Scientist: The target is a DUF7344 domain-containing protein from Halobacteria: MSDEDTVEKHLSIIHHALRAARRRRVIQLMAERENKAISVRFLASQITAWEHDLPVEQATGEPYRNAYNALSQTHLPTLTDAGIIIYDSQRQVVSPGKNLQLAVLLVATNRPTVDILYEPDAQDEDESTESVNG

The starting minibinder is: SEREEKEAKLKRNFLKKLSKLLFKFVKRWLKAQEEENPEEKKEKAISKYLKKVKKVHADVRARLRRIRAAQ

Colleague: Every structure and binding outcome here is computed, not measured.

Scientist: Is the binder stronger with leucine in place of its Phe23?

Colleague: No, it is predicted to be weaker. Phe23, on the binder's first helix, rests against the target's Glu4, Val7 and Glu8. Leucine only grazes target Val7, Glu8 and Leu11, so it is probably too small to cover this patch.

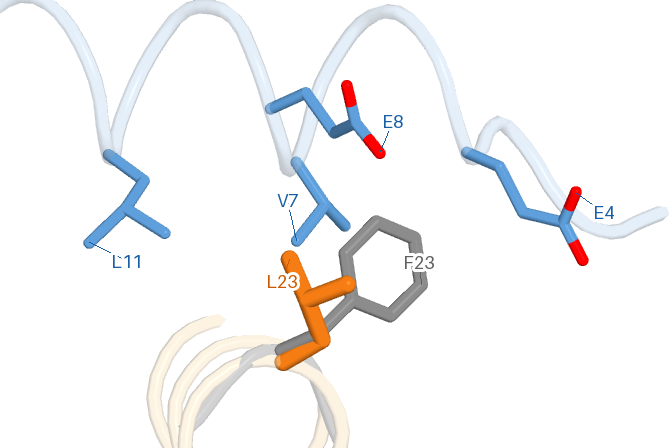
Leucine (orange) in place of binder Phe23 (gray), with target Glu4, Val7, Glu8 and Leu11 (blue). Here and below, any dashes link polar atoms that lie close in one sampled model; some don't hold up in repeat predictions, and the text doesn't count them.

Scientist: Which binds more strongly, the starting design or one with methionine in place of Arg61?

Colleague: The starting design, by prediction. Both side chains reach target Ile116 from the second helix, but binder Arg3 loses its salt bridge to target Asp121. That may outweigh relief from a like-charge encounter between the same aspartate and binder Glu7.

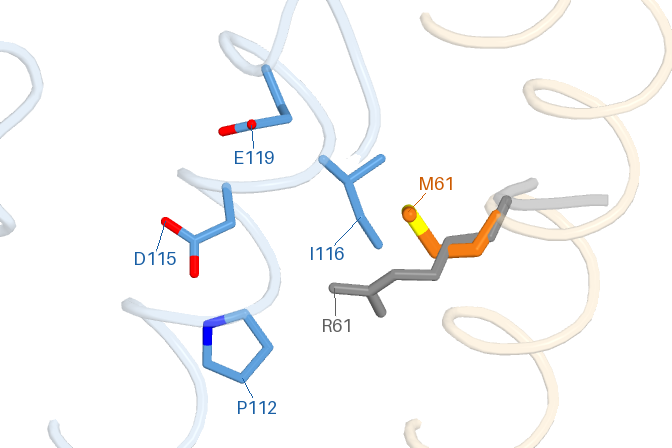
Methionine in place of Arg61, near target Pro112, Asp115, Ile116 and Glu119.

Scientist: Tell me whether serine in place of Leu30 improves affinity.

Colleague: No, predicted affinity drops sharply. Leu30 lies against the target's Val7 and His10, and the variant cannot be placed reliably on the target. A small polar side chain presumably removes a hydrophobic anchor from the first helix.

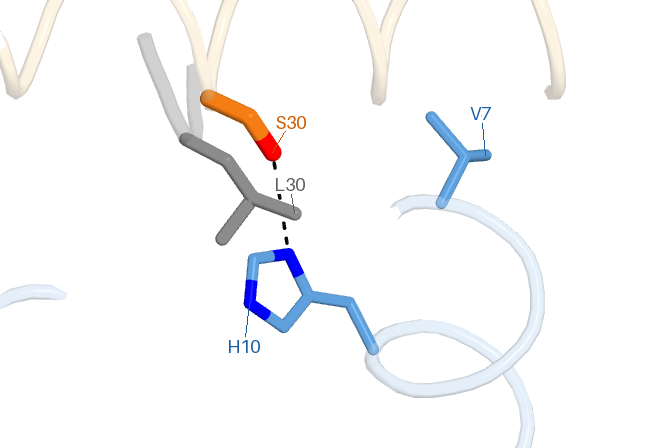
Serine in place of Leu30, near target Val7 and His10.

Scientist: Does leucine in place of Trp29 favor binding or disfavor it?

Colleague: It strongly disfavors it in the prediction. Trp29 hydrogen-bonds to target Asn99 and covers target Gln101 and Leu102. No dependable arrangement emerges with leucine, which lacks both the broad ring and its hydrogen-bond donor. Either loss could matter.

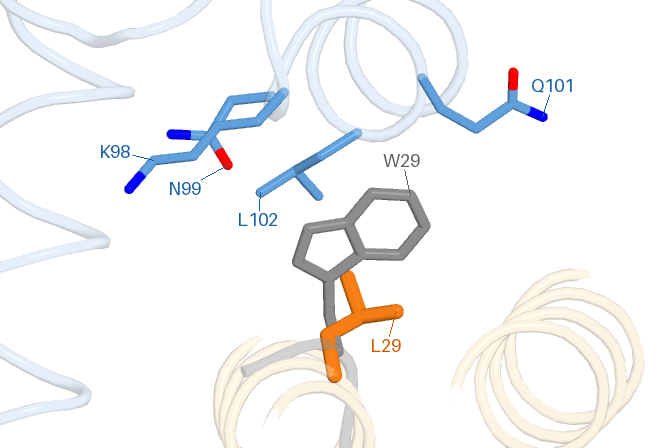
Leucine in place of Trp29, near target Asn99, Gln101 and Leu102.

Scientist: Does tryptophan in place of Phe23, with valine in place of Leu50, weaken the binder?

Colleague: Yes, it is predicted to be weaker, so the starting design remains the running best. Trp23 keeps target Glu4 and Val7 but trades Glu8 for Leu11. Val50, on the second helix, still meets target Leu105. This round cannot assign the loss to either mutation.

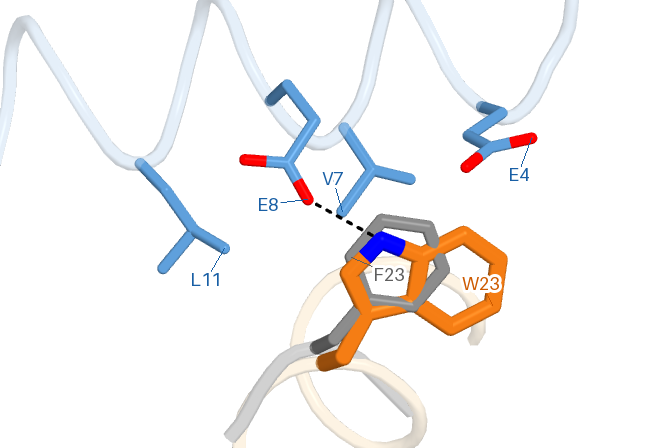
Tryptophan in place of Phe23, near target Glu4, Val7, Glu8 and Leu11.

Scientist: What is the net effect of glutamine in place of Leu22 and tyrosine in place of Leu50?

Colleague: A predicted gain, and both are carried forward. Position 22 gives up target Leu11, keeps Leu106 and gains a hydrogen bond to Asn110. Tyr50 only brushes target Leu105, while binder Tyr49 gains a hydrogen bond to target Thr109. The new polar pairings may help, but packing also shifts along the first helix, and neither mutation earns the credit alone.

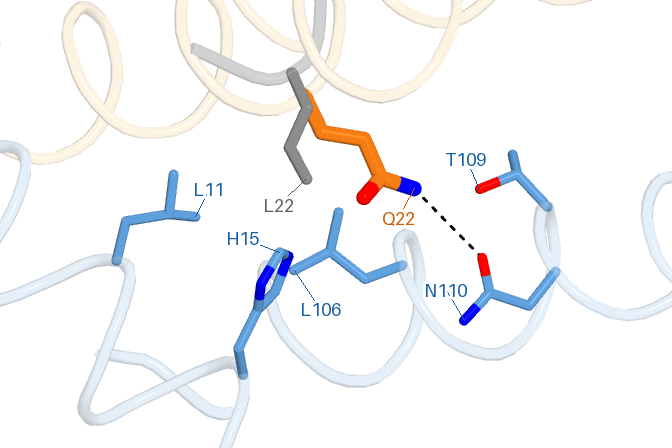
Glutamine in place of Leu22, near target Leu11, His15, Leu106 and Asn110.

Scientist: Is the binder stronger with serine in place of Glu35?

Colleague: No, it is predicted to bind about as well, so Glu35 stays. Neither side chain at this loop position touches the target consistently, which probably explains the indifference.

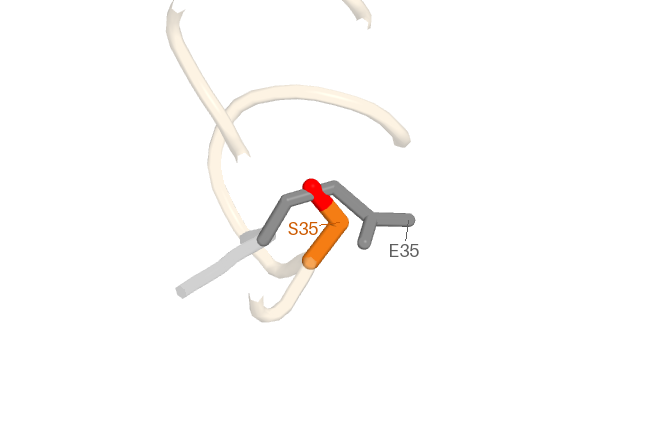
Serine in place of Glu35, with no target residue close enough to draw.

Scientist: Rank valine in place of Leu18 against the running best.

Colleague: The variant is predicted to be far stronger and becomes the running best. Leu18 presses on target Thr113, which valine scarcely reaches. Meanwhile, binder Tyr49 gains contact with target Leu105, and binder Val60 with target Ile116. Less bulk on the first helix may let the second settle against the target.

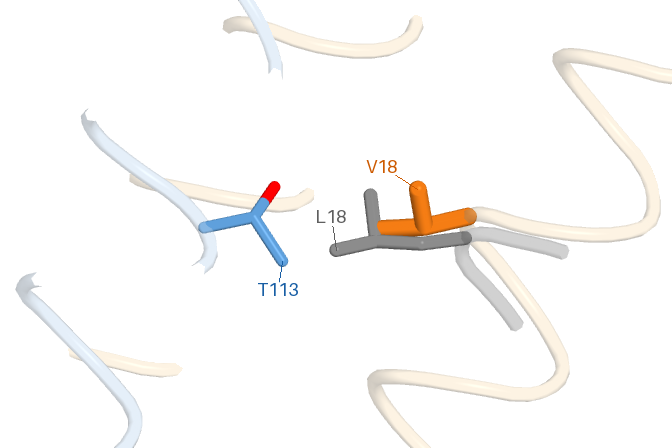
Valine in place of Leu18, near target Thr113.

Scientist: Does affinity improve with histidine in place of Val18 and lysine in place of Arg68?

Colleague: No, predicted affinity drops, and neither is kept. His18 adds hydrogen bonds to target Asn110 and Thr113. However, Lys68 loses arginine's hydrogen bond to the backbone of target Glu119 and its contact with target Asp121. Binder Arg3 also loses its salt bridge, and binder Tyr49 leaves target Leu105. These losses seem to outweigh the new bonds, though either mutation could be responsible.

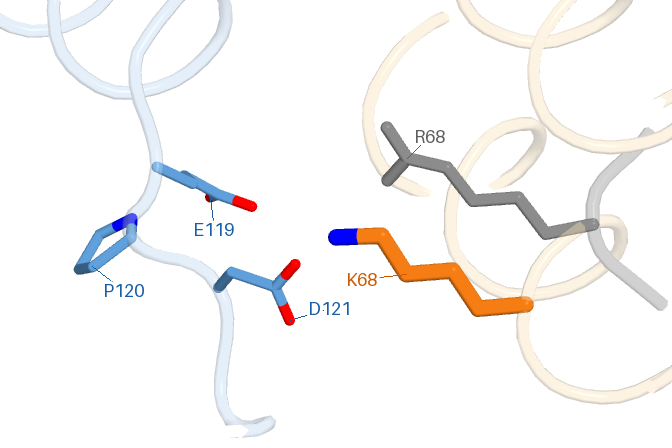
Lysine in place of Arg68, near target Glu119, Pro120 and Asp121.

Scientist: Does glutamate in place of Gln33 favor binding or disfavor it?

Colleague: It favors predicted binding and joins the running best. Gln33 hydrogen-bonds to target Asn99 and the backbone of target Lys98. Glutamate loses both bonds but stays against that lysine. Opposite charges may help, though no salt bridge appears and the contacts alone do not explain the gain.

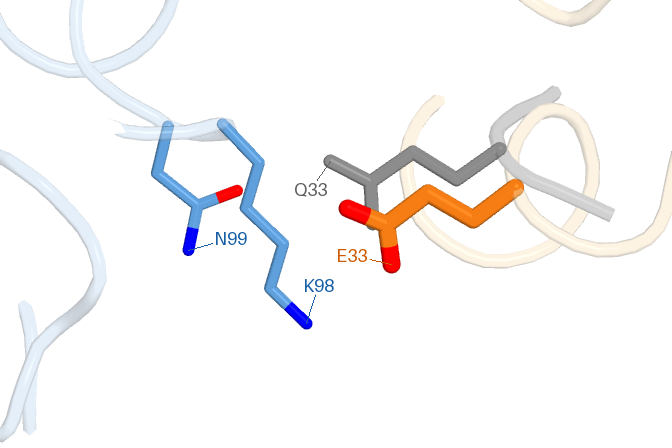
Glutamate in place of Gln33, near target Lys98 and Asn99.

Scientist: Does leucine in place of Phe25 weaken the binder?

Colleague: No, modelled binding is about unchanged, and Phe25 stays. Leucine keeps target Leu102 and Leu105 but misses Leu106. Binder Ile46 picks up target Gln101 as binder Tyr50 leaves target Leu105, so the changes may balance.

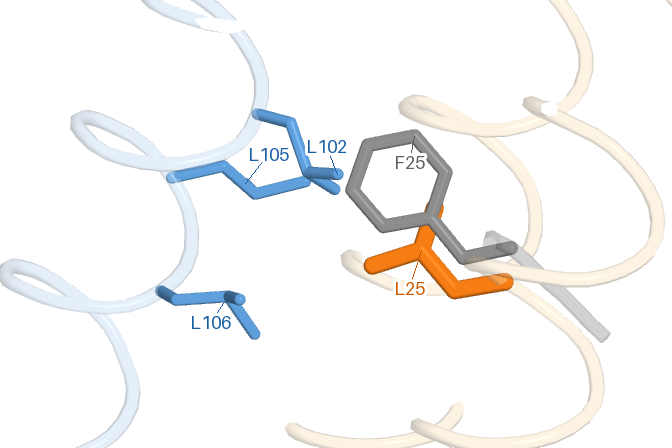
Leucine in place of Phe25, near target Leu102, Leu105 and Leu106.

Scientist: What is the net effect of leucine in place of Gln22 and tyrosine in place of Val60?

Colleague: A large predicted loss, so both are discarded. In the running best, Gln22 hydrogen-bonds to target His15 and Asn110, and Val60 sits against target Ile116. The variant has no trustworthy bound structure. Leucine cannot make those bonds and tyrosine might crowd the interface, but their effects cannot be separated.

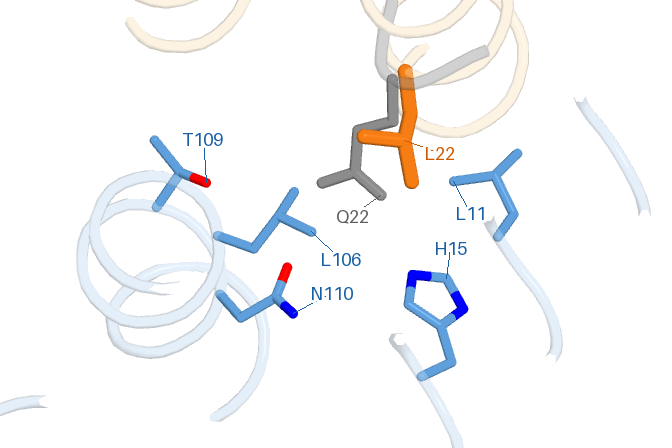
Leucine in place of Gln22, near target Leu11, His15, Leu106 and Asn110.

Scientist: Is the binder stronger with lysine in place of Leu15 and glutamate in place of Phe25?

Colleague: No, predicted binding is similar, and neither is adopted. Lys15 preserves the contact with target Leu117, probably through its long carbon chain. Glu25 retains target Leu102 but loses Leu105 and Leu106. A new hydrogen bond from binder Lys42 to the backbone of target Lys98 may compensate, although binder Tyr49 loses its bond to target Thr109.

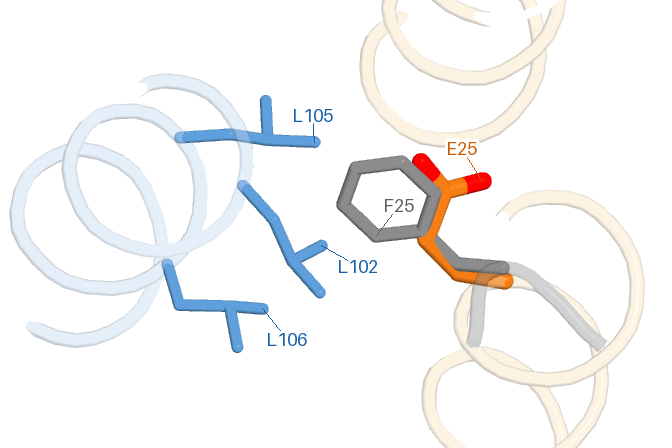
Glutamate in place of Phe25, near target Leu102, Leu105 and Leu106.

Scientist: Rank leucine in place of Phe14 against the running best.

Colleague: They look equivalent in the prediction, so Phe14 remains. Leucine holds target Thr113 and Ile116 while releasing Leu117, and binder Val60 loses target Ile116. A smaller hydrophobic side chain appears sufficient here.

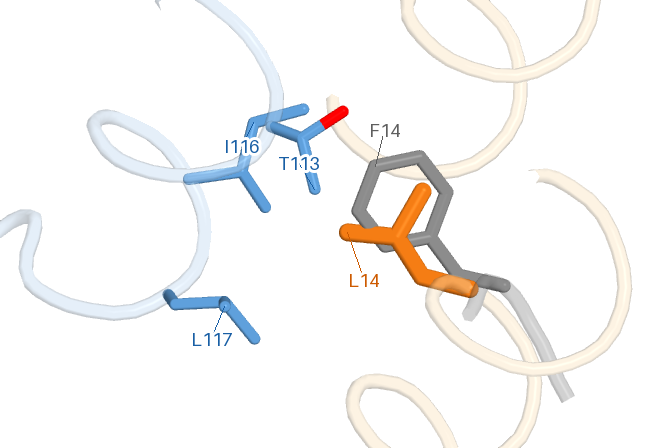
Leucine in place of Phe14, near target Thr113, Ile116 and Leu117.

Scientist: Tell me whether arginine in place of Lys27 improves affinity.

Colleague: No, computed affinity is steady, and Lys27 stays. Both lean on target Val7, but arginine lacks lysine's salt bridge to target Glu4, suggesting that this bridge contributes little.

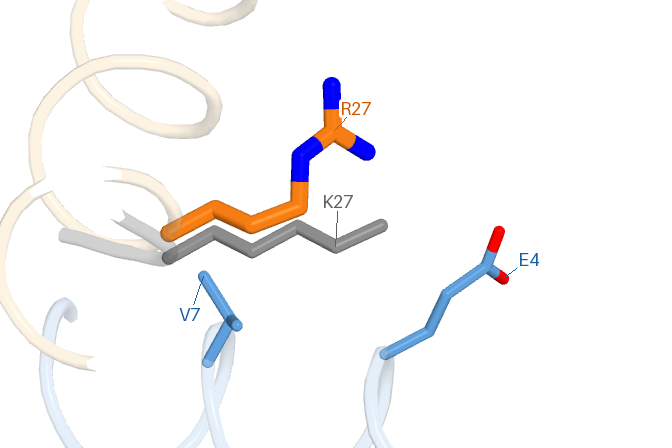
Arginine in place of Lys27, near target Glu4 and Val7.

Scientist: Does methionine in place of Val60 favor binding or disfavor it?

Colleague: Neither, the prediction suggests, so Val60 is retained. Both meet target Ile116 from the second helix, and methionine's extra length finds no new partner.

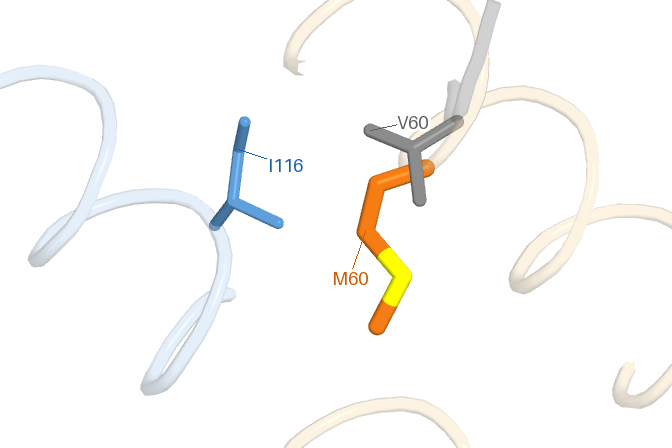
Methionine in place of Val60, near target Ile116.

Scientist: Does tryptophan in place of Tyr49 weaken the binder?

Colleague: Yes, it is predicted to be far weaker, so Tyr49 stays. Tryptophan still covers target Leu105, Leu106 and Thr109 but loses the hydrogen bond to that threonine. That bond also disappears without a net penalty in the round with binder Lys15 and Glu25, so it is unlikely to be the whole reason. The larger ring may disturb its neighbors: binder Phe25 loses target Leu105 and Leu106, and binder Trp29 loses its bond to target Asn99.

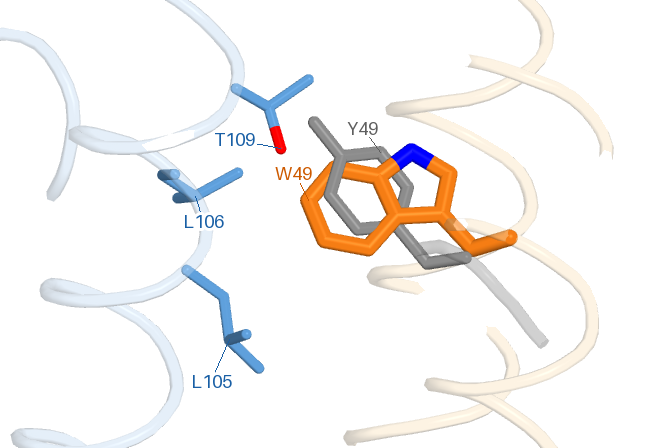
Tryptophan in place of Tyr49, near target Leu105, Leu106 and Thr109.

Scientist: What is the net effect of leucine in place of both Phe25 and Val26?

Colleague: No net effect is predicted, and neither is kept. Leu25 again misses target Leu106. Position 26 keeps target Val7 and Leu11 while exchanging Leu102 for His10. Since the mutation at 25 is neutral alone, the extra bulk at 26 seems tolerated.

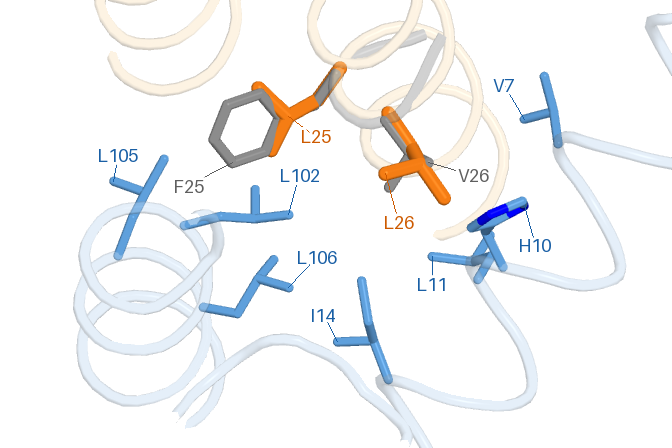
Leucine in place of Val26 and Phe25, near target Val7, His10, Leu11, Leu102, Leu105 and Leu106.

Scientist: Which design is best overall?

Colleague: The one with valine in place of Leu18, glutamine in place of Leu22, glutamate in place of Gln33 and tyrosine in place of Leu50. It is predicted to bind far more strongly than the starting design, with a confidently modelled interface: SEREEKEAKLKRNFLKKVSKLQFKFVKRWLKAEEEENPEEKKEKAISKYYKKVKKVHADVRARLRRIRAAQ

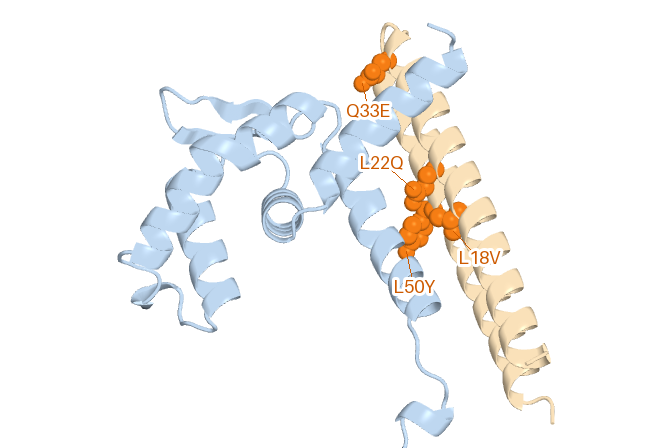
The final complex, with the target pale blue, the binder pale orange and the mutated side chains as orange spheres.

Scientist: What does this target want from a binder?

Colleague: The predictions favor closely fitted hydrophobic side chains along its helices, with partners for its polar groups. The clearest binder anchors are Trp29 at target Asn99 and Leu102, Leu30 at target Val7 and His10, and Tyr49 at target Leu105, Leu106 and Thr109. Phenylalanine is preferred to leucine at binder position 23, arginine to methionine at 61, and compact valine to leucine at 18. Glutamate suits position 33, beside target Lys98. Binder Gln22, bonding to target His15 and Asn110, is favored together with binder Tyr50. Binder Arg68 near target Asp121 seems worth keeping, though that evidence also comes from paired mutations.

Binder positions 14, 15, 25, 26, 27 and 35 tolerate the replacements tried, and 60 accepts methionine. The predictions argue most against shrinking the anchors at 29 and 30, enlarging the ring at 49, or combining leucine at 22 with tyrosine at 60.